# Side-chain replacements in a minibinder for a WXG100 protein

The surface this binder covers is a long, mostly helical face of a WXG100 family type VII secretion target from Streptomycetaceae, mixing hydrophobic and polar side chains. The 70-residue binder lays two helices against it.

Target sequence: MTVSVTPDWLRQRGGDCDRLTERWTAQRSPGLAACDALESASQGWEFRGSLDQLADRWRALSELVERRTSEVGDKFRDTAGNWDHHEHGIRDFFHGLFN

Starting binder: SVIKEVQEAFKPFYKLFVQLSKKVKEAVELNPENADEIRSRHSDLRSEVEKAESLVEEAAKLDAAEEAAS

Structure prediction before any mutation:
Amino acid sequence: MTVSVTPDWLRQRGGDCDRLTERWTAQRSPGLAACDALESASQGWEFRGSLDQLADRWRALSELVERRTSEVGDKFRDTAGNWDHHEHGIRDFFHGLFN
Amino acid sequence: SVIKEVQEAFKPFYKLFVQLSKKVKEAVELNPENADEIRSRHSDLRSEVEKAESLVEEAAKLDAAEEAAS
């Protein structure tokens, strides 16, 4: 099965990355709020320390996803813009993305 | 890749969530008078974790679709 890699195809992939970034961004606050609610309800319980650890990882995960998927989306669009002017753009981009 | 990096970051987070869930279960069994509120908040948290897992799975489908299209 053959798919043409075109500037339009690359821009669509950038849009897919943007939608993923938006969904992760929308998830960040509700997830942290759920951690906080359980922590507040569990005053004096031994598992609160594990909950602090989980919240820290949730925050770190959200920040990683928001930053990196946004960067990949931008790279797809930059590659689409450069494609007509650069012999190596699309091959190099995919090599770096998946290696 | 970025998508694989996200998956690898999610794994230790999910392991911590599973460990927490075990501790919550043990705690509410020992103290049933406070258990309903704790179960409810834990259920809310589980729902948010499952949404995050869904997003990781969707990211993996984008990688798979990209590879299959090559």

Every structure and binding outcome here is computed, and none was measured. Each mutant is compared with the baseline, the best design so far, and is carried forward only if superior. Replacements are always in the binder, and target residues are marked as such.

## V24->W

Problem: What does a much larger side chain do on helix 1?

Solution: The modelled interface holds level. V24 touches target F47, whereas tryptophan reaches target L38, W45 and L51. Binder A27 and N31 each lose a contact, possibly cancelling the gain.

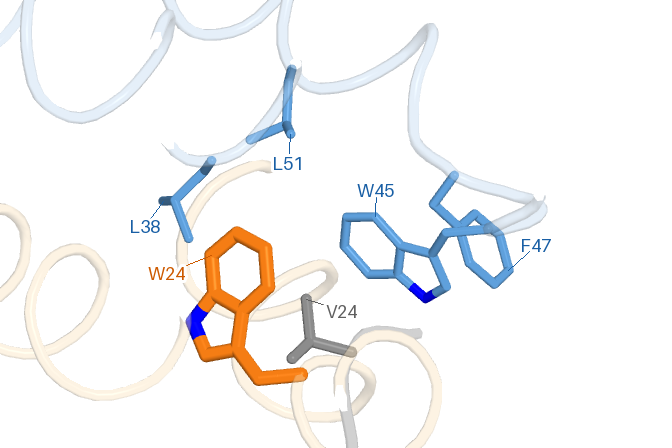
V24->W near target L38, W45, F47 and L51, with the old side chain gray, the new one orange and target residues blue. In every panel, a dashed line is a polar contact in that particular model; only those that persist from model to model count as bonds in the text.

## L20->Y

Problem: How does tyrosine fare one turn earlier?

Solution: The modelled interaction gets weaker. Tyrosine keeps leucine's contacts with target F47 and L51 and adds L38, but its bulk or hydroxyl may suit this hydrophobic patch poorly.

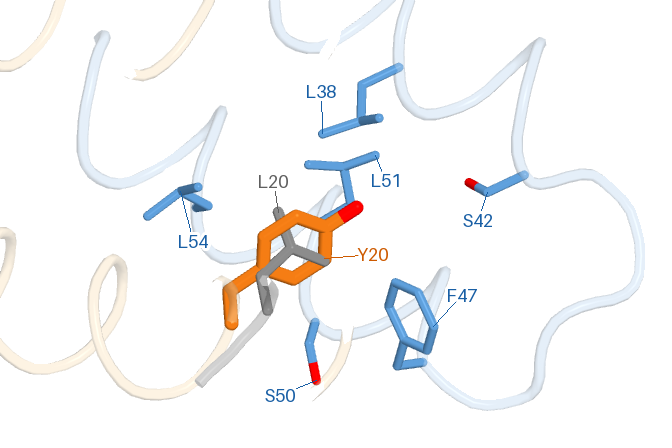
L20->Y near target L38, F47 and L51.

## R41->I

Problem: What if a helix 2 arginine becomes hydrophobic?

Solution: The mutant is inferior by the score. Both side chains rest on target A37 and L38. Binder E37 loses target A41 while I38 gains it, so the contacts offer no clear cause.

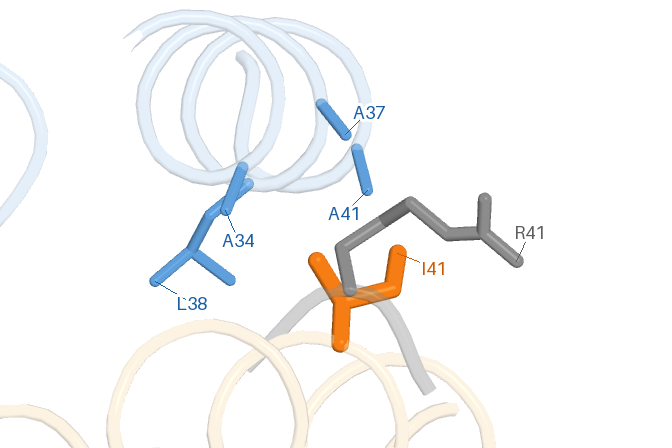
R41->I near target A37 and L38.

## L55->Q

Problem: What does an amide do further along helix 2?

Solution: The score is essentially unchanged. Leucine lies against target R23 and W24; glutamine leaves R23 and hydrogen-bonds to target W24 and Q27. Binder E48 loses a hydrogen bond to that Q27, suggesting an even trade.

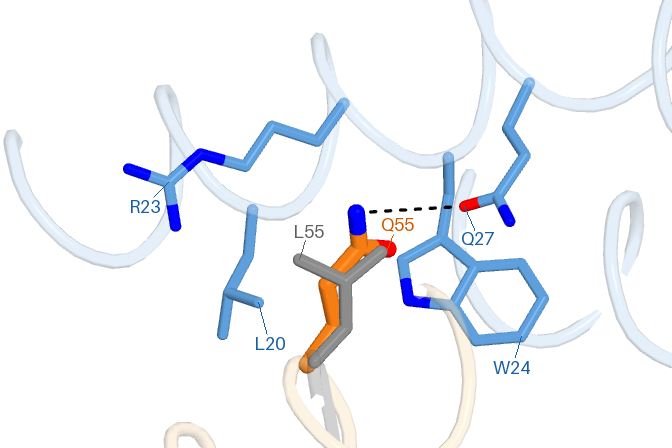
L55->Q near target R23, W24 and Q27.

## V24->M, R41->M, V56->Y

Problem: How do these replacements across both helices combine?

Solution: The modelled interface deteriorates sharply. The original residues touch target F47, A37/L38 and W24, respectively. The mutant cannot be placed reliably, so its contacts are unknown and no single replacement can be blamed.

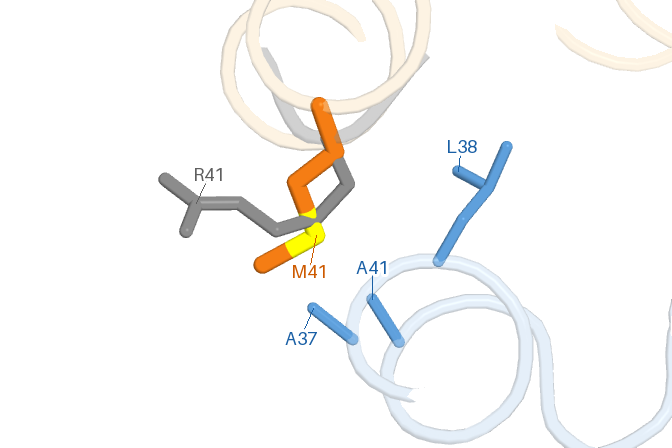
R41->M near target A37, L38 and A41.

## F13->L, E48->W, E66->Y

Problem: What follows when helix 1 loses a ring and helix 2 gains two?

Solution: The modelled interface improves, making this the baseline. L13 retains phenylalanine's contacts with target L54, R57 and W58. W48 keeps target G31 and W58 but gives up P30 and the hydrogen bonds to Q27. Where E66 has no lasting partner, tyrosine lies on target K75 and F76 and hydrogen-bonds to T79. That added patch may help, though its effect is not isolated.

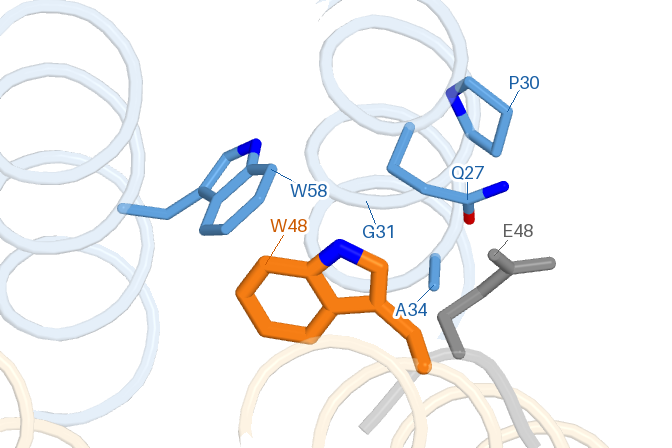
E48->W near target Q27, G31 and W58.

## W48->E

Problem: What happens when glutamate returns to position 48?

Solution: The modelled interaction gets stronger, and this mutant becomes the baseline, retaining L13 and Y66. Glutamate regains target P30 and hydrogen-bonds to Q27, which probably suits the site better than tryptophan's bulk. Binder L13 also reaches target L61. The previous gain therefore appears to come from L13, Y66 or both.

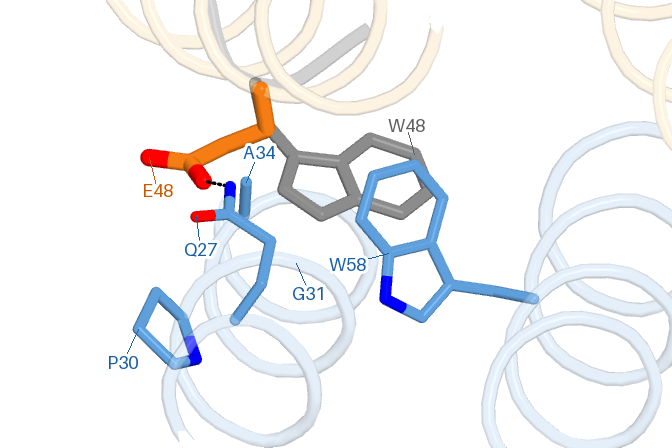
W48->E near target Q27, P30, G31 and W58.

## E37->M

Problem: Does charge matter near the start of helix 2?

Solution: The modelled interface is about as good as before. Either side chain touches only target A41, suggesting little need for charge here.

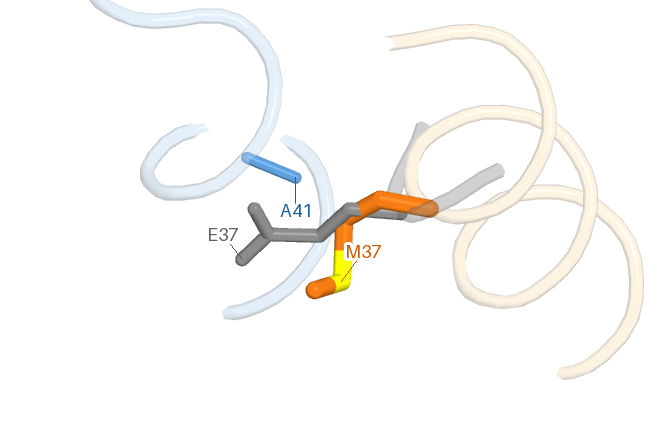
E37->M near target A41.

## L55->K

Problem: How does lysine fare beside a target arginine?

Solution: It is superior by the score and joins the baseline. Like leucine, it lies along target L20, R23 and W24, and it turns a contact with target Q27 into a hydrogen bond. Pairing a long carbon chain with a polar tip may outweigh repulsion from R23.

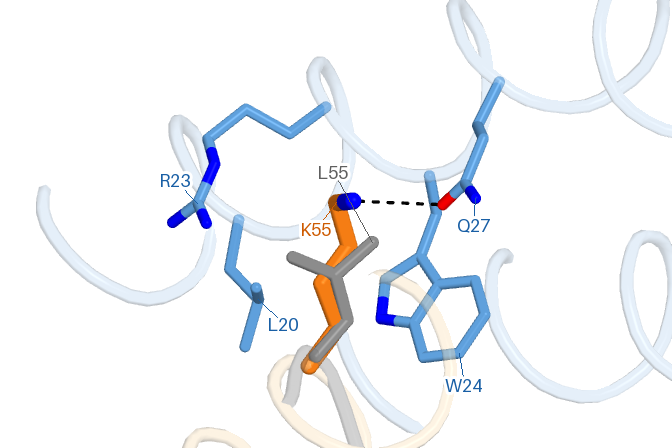
L55->K near target L20, R23, W24 and Q27.

## L45->F

Problem: What does a ring do at this hydrophobic helix 2 position?

Solution: The modelled interaction stays much the same. Phenylalanine meets the same target A34, C35 and L54 as leucine, so either size seems to fit.

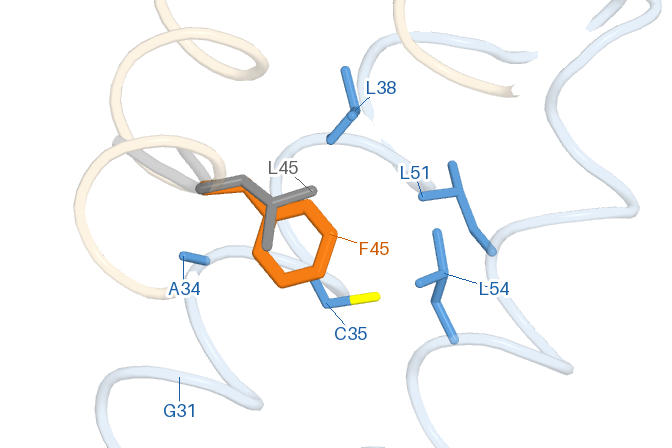
L45->F near target A34, C35 and L54.

## L30->K, E48->D, A69->R

Problem: What results from a shorter acid and a positive charge at the end of each helix?

Solution: The modelled interface deteriorates. K30 loses leucine's contact with target W45. D48 keeps the backbone hydrogen bond with target Q27 but drops the other one, along with target P30. R69 keeps target V5 but loses W9. Any of these losses could contribute.

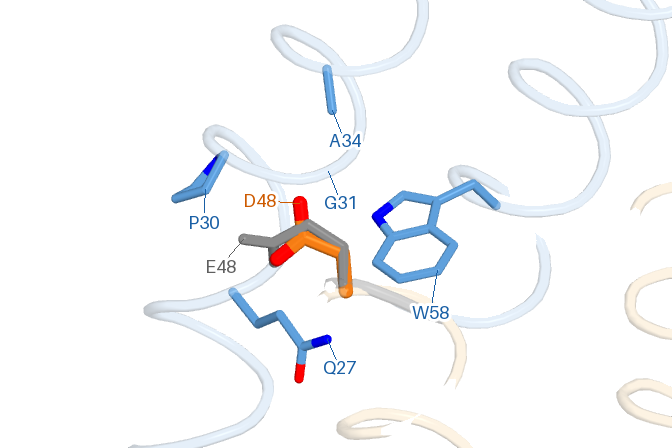
E48->D near target Q27, P30, G31 and W58.

## E5->D, V6->I, E67->Q

Problem: How do conservative replacements near the binder's termini fare?

Solution: The score barely moves. D5 preserves the salt bridge to target R68, and I6 matches valine on target L64, V65 and R68. Q67 forfeits a salt bridge to target K75, which seems dispensable in this combination.

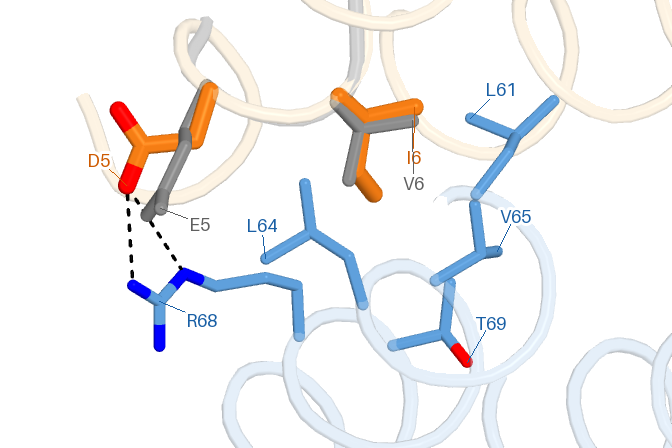
V6->I and E5->D near target L64, V65 and R68.

## A27->N, N31->Y, K55->R

Problem: What do larger residues do in helix 1, the loop and helix 2?

Solution: This mutant is inferior by the score. N27 still touches target W45 and F47, Y31 still touches W45, and R55 reproduces lysine's contacts. Binder H42 loses target L38 while I38 gains partners, leaving the decline unexplained.

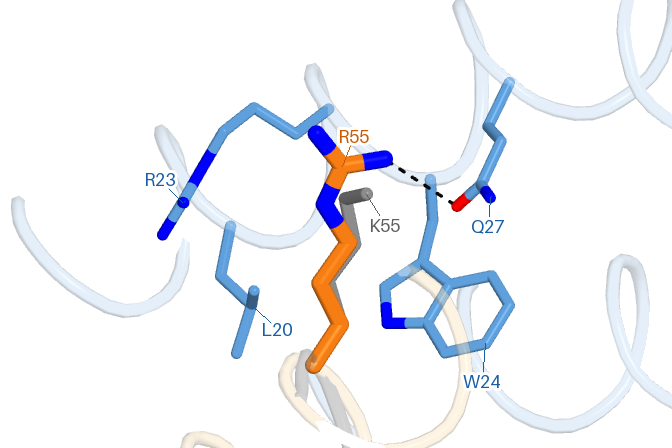
K55->R near target L20, R23, W24 and Q27.

## K23->A

Problem: What does trimming a helix 1 lysine do?

Solution: The modelled interaction is about equally strong. Alanine still reaches target F47, so lysine's charged tip apparently adds little.

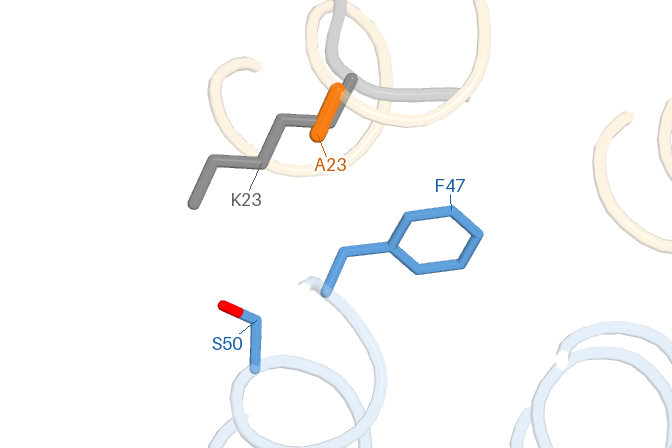
K23->A near target F47 and S50.

## K51->L

Problem: How does leucine compare with lysine midway along helix 2?

Solution: The two are roughly tied by the score. Each only grazes target Q27, and a hydrogen bond gained between binder K23 and target S50 brings no evident benefit.

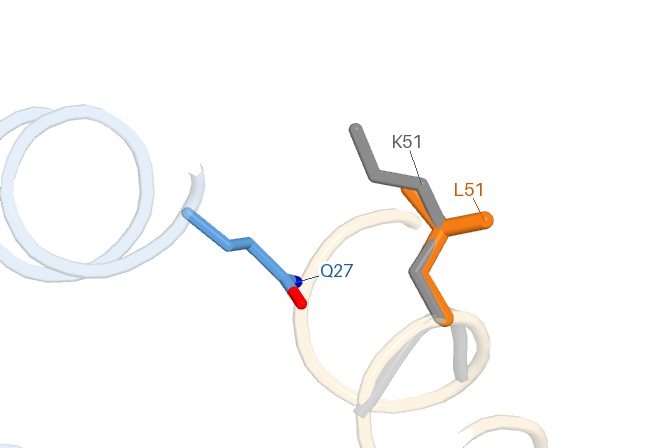
K51->L near target Q27.

## I38->F, K51->F, A65->V

Problem: What does extra hydrophobic bulk along helix 2 do?

Solution: The modelled interface neither improves nor deteriorates appreciably. F38 extends from target A41 to S42 and W45. Replacing residues that barely make contact, F51 meets target R23, W24 and Q27, and V65 meets target W9 and F76. Losses elsewhere, including binder E48's backbone hydrogen bond with target Q27, may offset this.

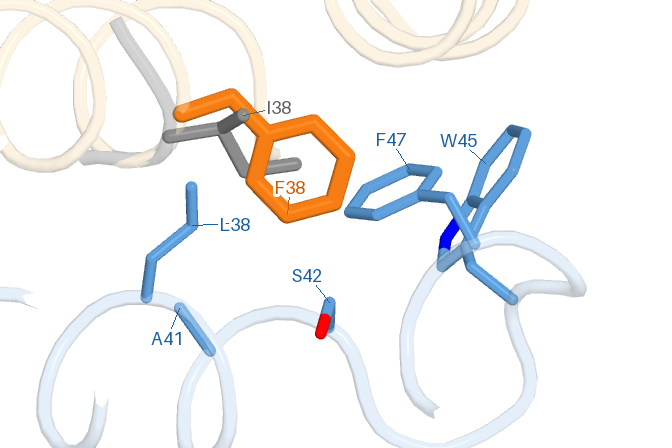
I38->F near target A41, S42 and W45.

## L13->D, L16->T, I38->W

Problem: What if helix 1 turns more polar while helix 2 gains a tryptophan?

Solution: The modelled interaction gets much weaker. D13 keeps target R57 but loses L54, W58 and L61, and T16 keeps target L54 but loses Q53. W38 spreads from target A41 to L38, S42, W45 and F47 and hydrogen-bonds to A41's backbone. A charge in position 13's hydrophobic site is a plausible cause, though not tested alone.

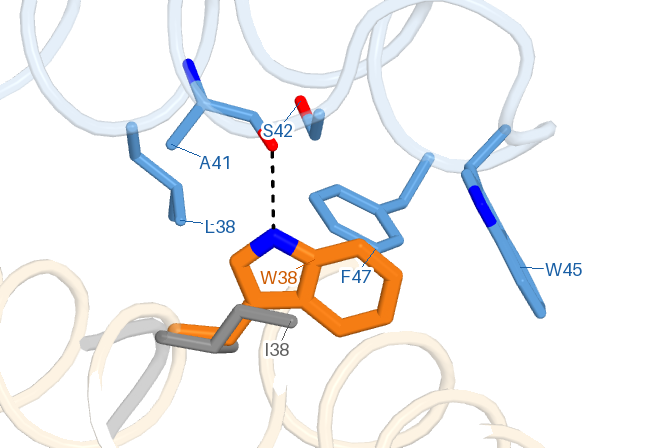
I38->W near target L38, A41, S42, W45 and F47.

## The resulting design

The best design carries F13->L, L55->K and E66->Y. It is far superior to the start by the score, and its interface is predicted with confidence.

Final binder: SVIKEVQEAFKPLYKLFVQLSKKVKEAVELNPENADEIRSRHSDLRSEVEKAESKVEEAAKLDAAYEAAS

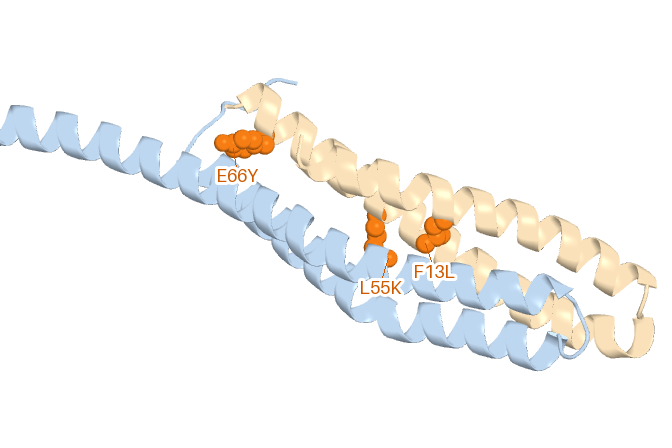
The whole final complex, with the target pale blue, the binder pale orange and side chains that differ from the start as orange spheres.

## What this target wants

The predictions favor hydrophobic residues along helix 1: binder V6 and F10 against target L61, L64 and V65, L13 against target L54 and W58, and L20, V24, A27 and L30 around target W45 and F47.

On helix 2, they favor leucine or phenylalanine at 45, and glutamate at 48 and lysine at 55, both hydrogen-bonding to target Q27. Tyrosine at 66 covers target K75 and F76, though its gain is never separated from L13's. Binder positions 23, 37 and 51 look tolerant.

The predictions disfavor tyrosine at 20, isoleucine at 41 and tryptophan at 48. Aspartate at 13 or 48 and charges at 30 or 69 are suspect only from combined replacements. Extra contacts alone do not reliably strengthen predicted binding.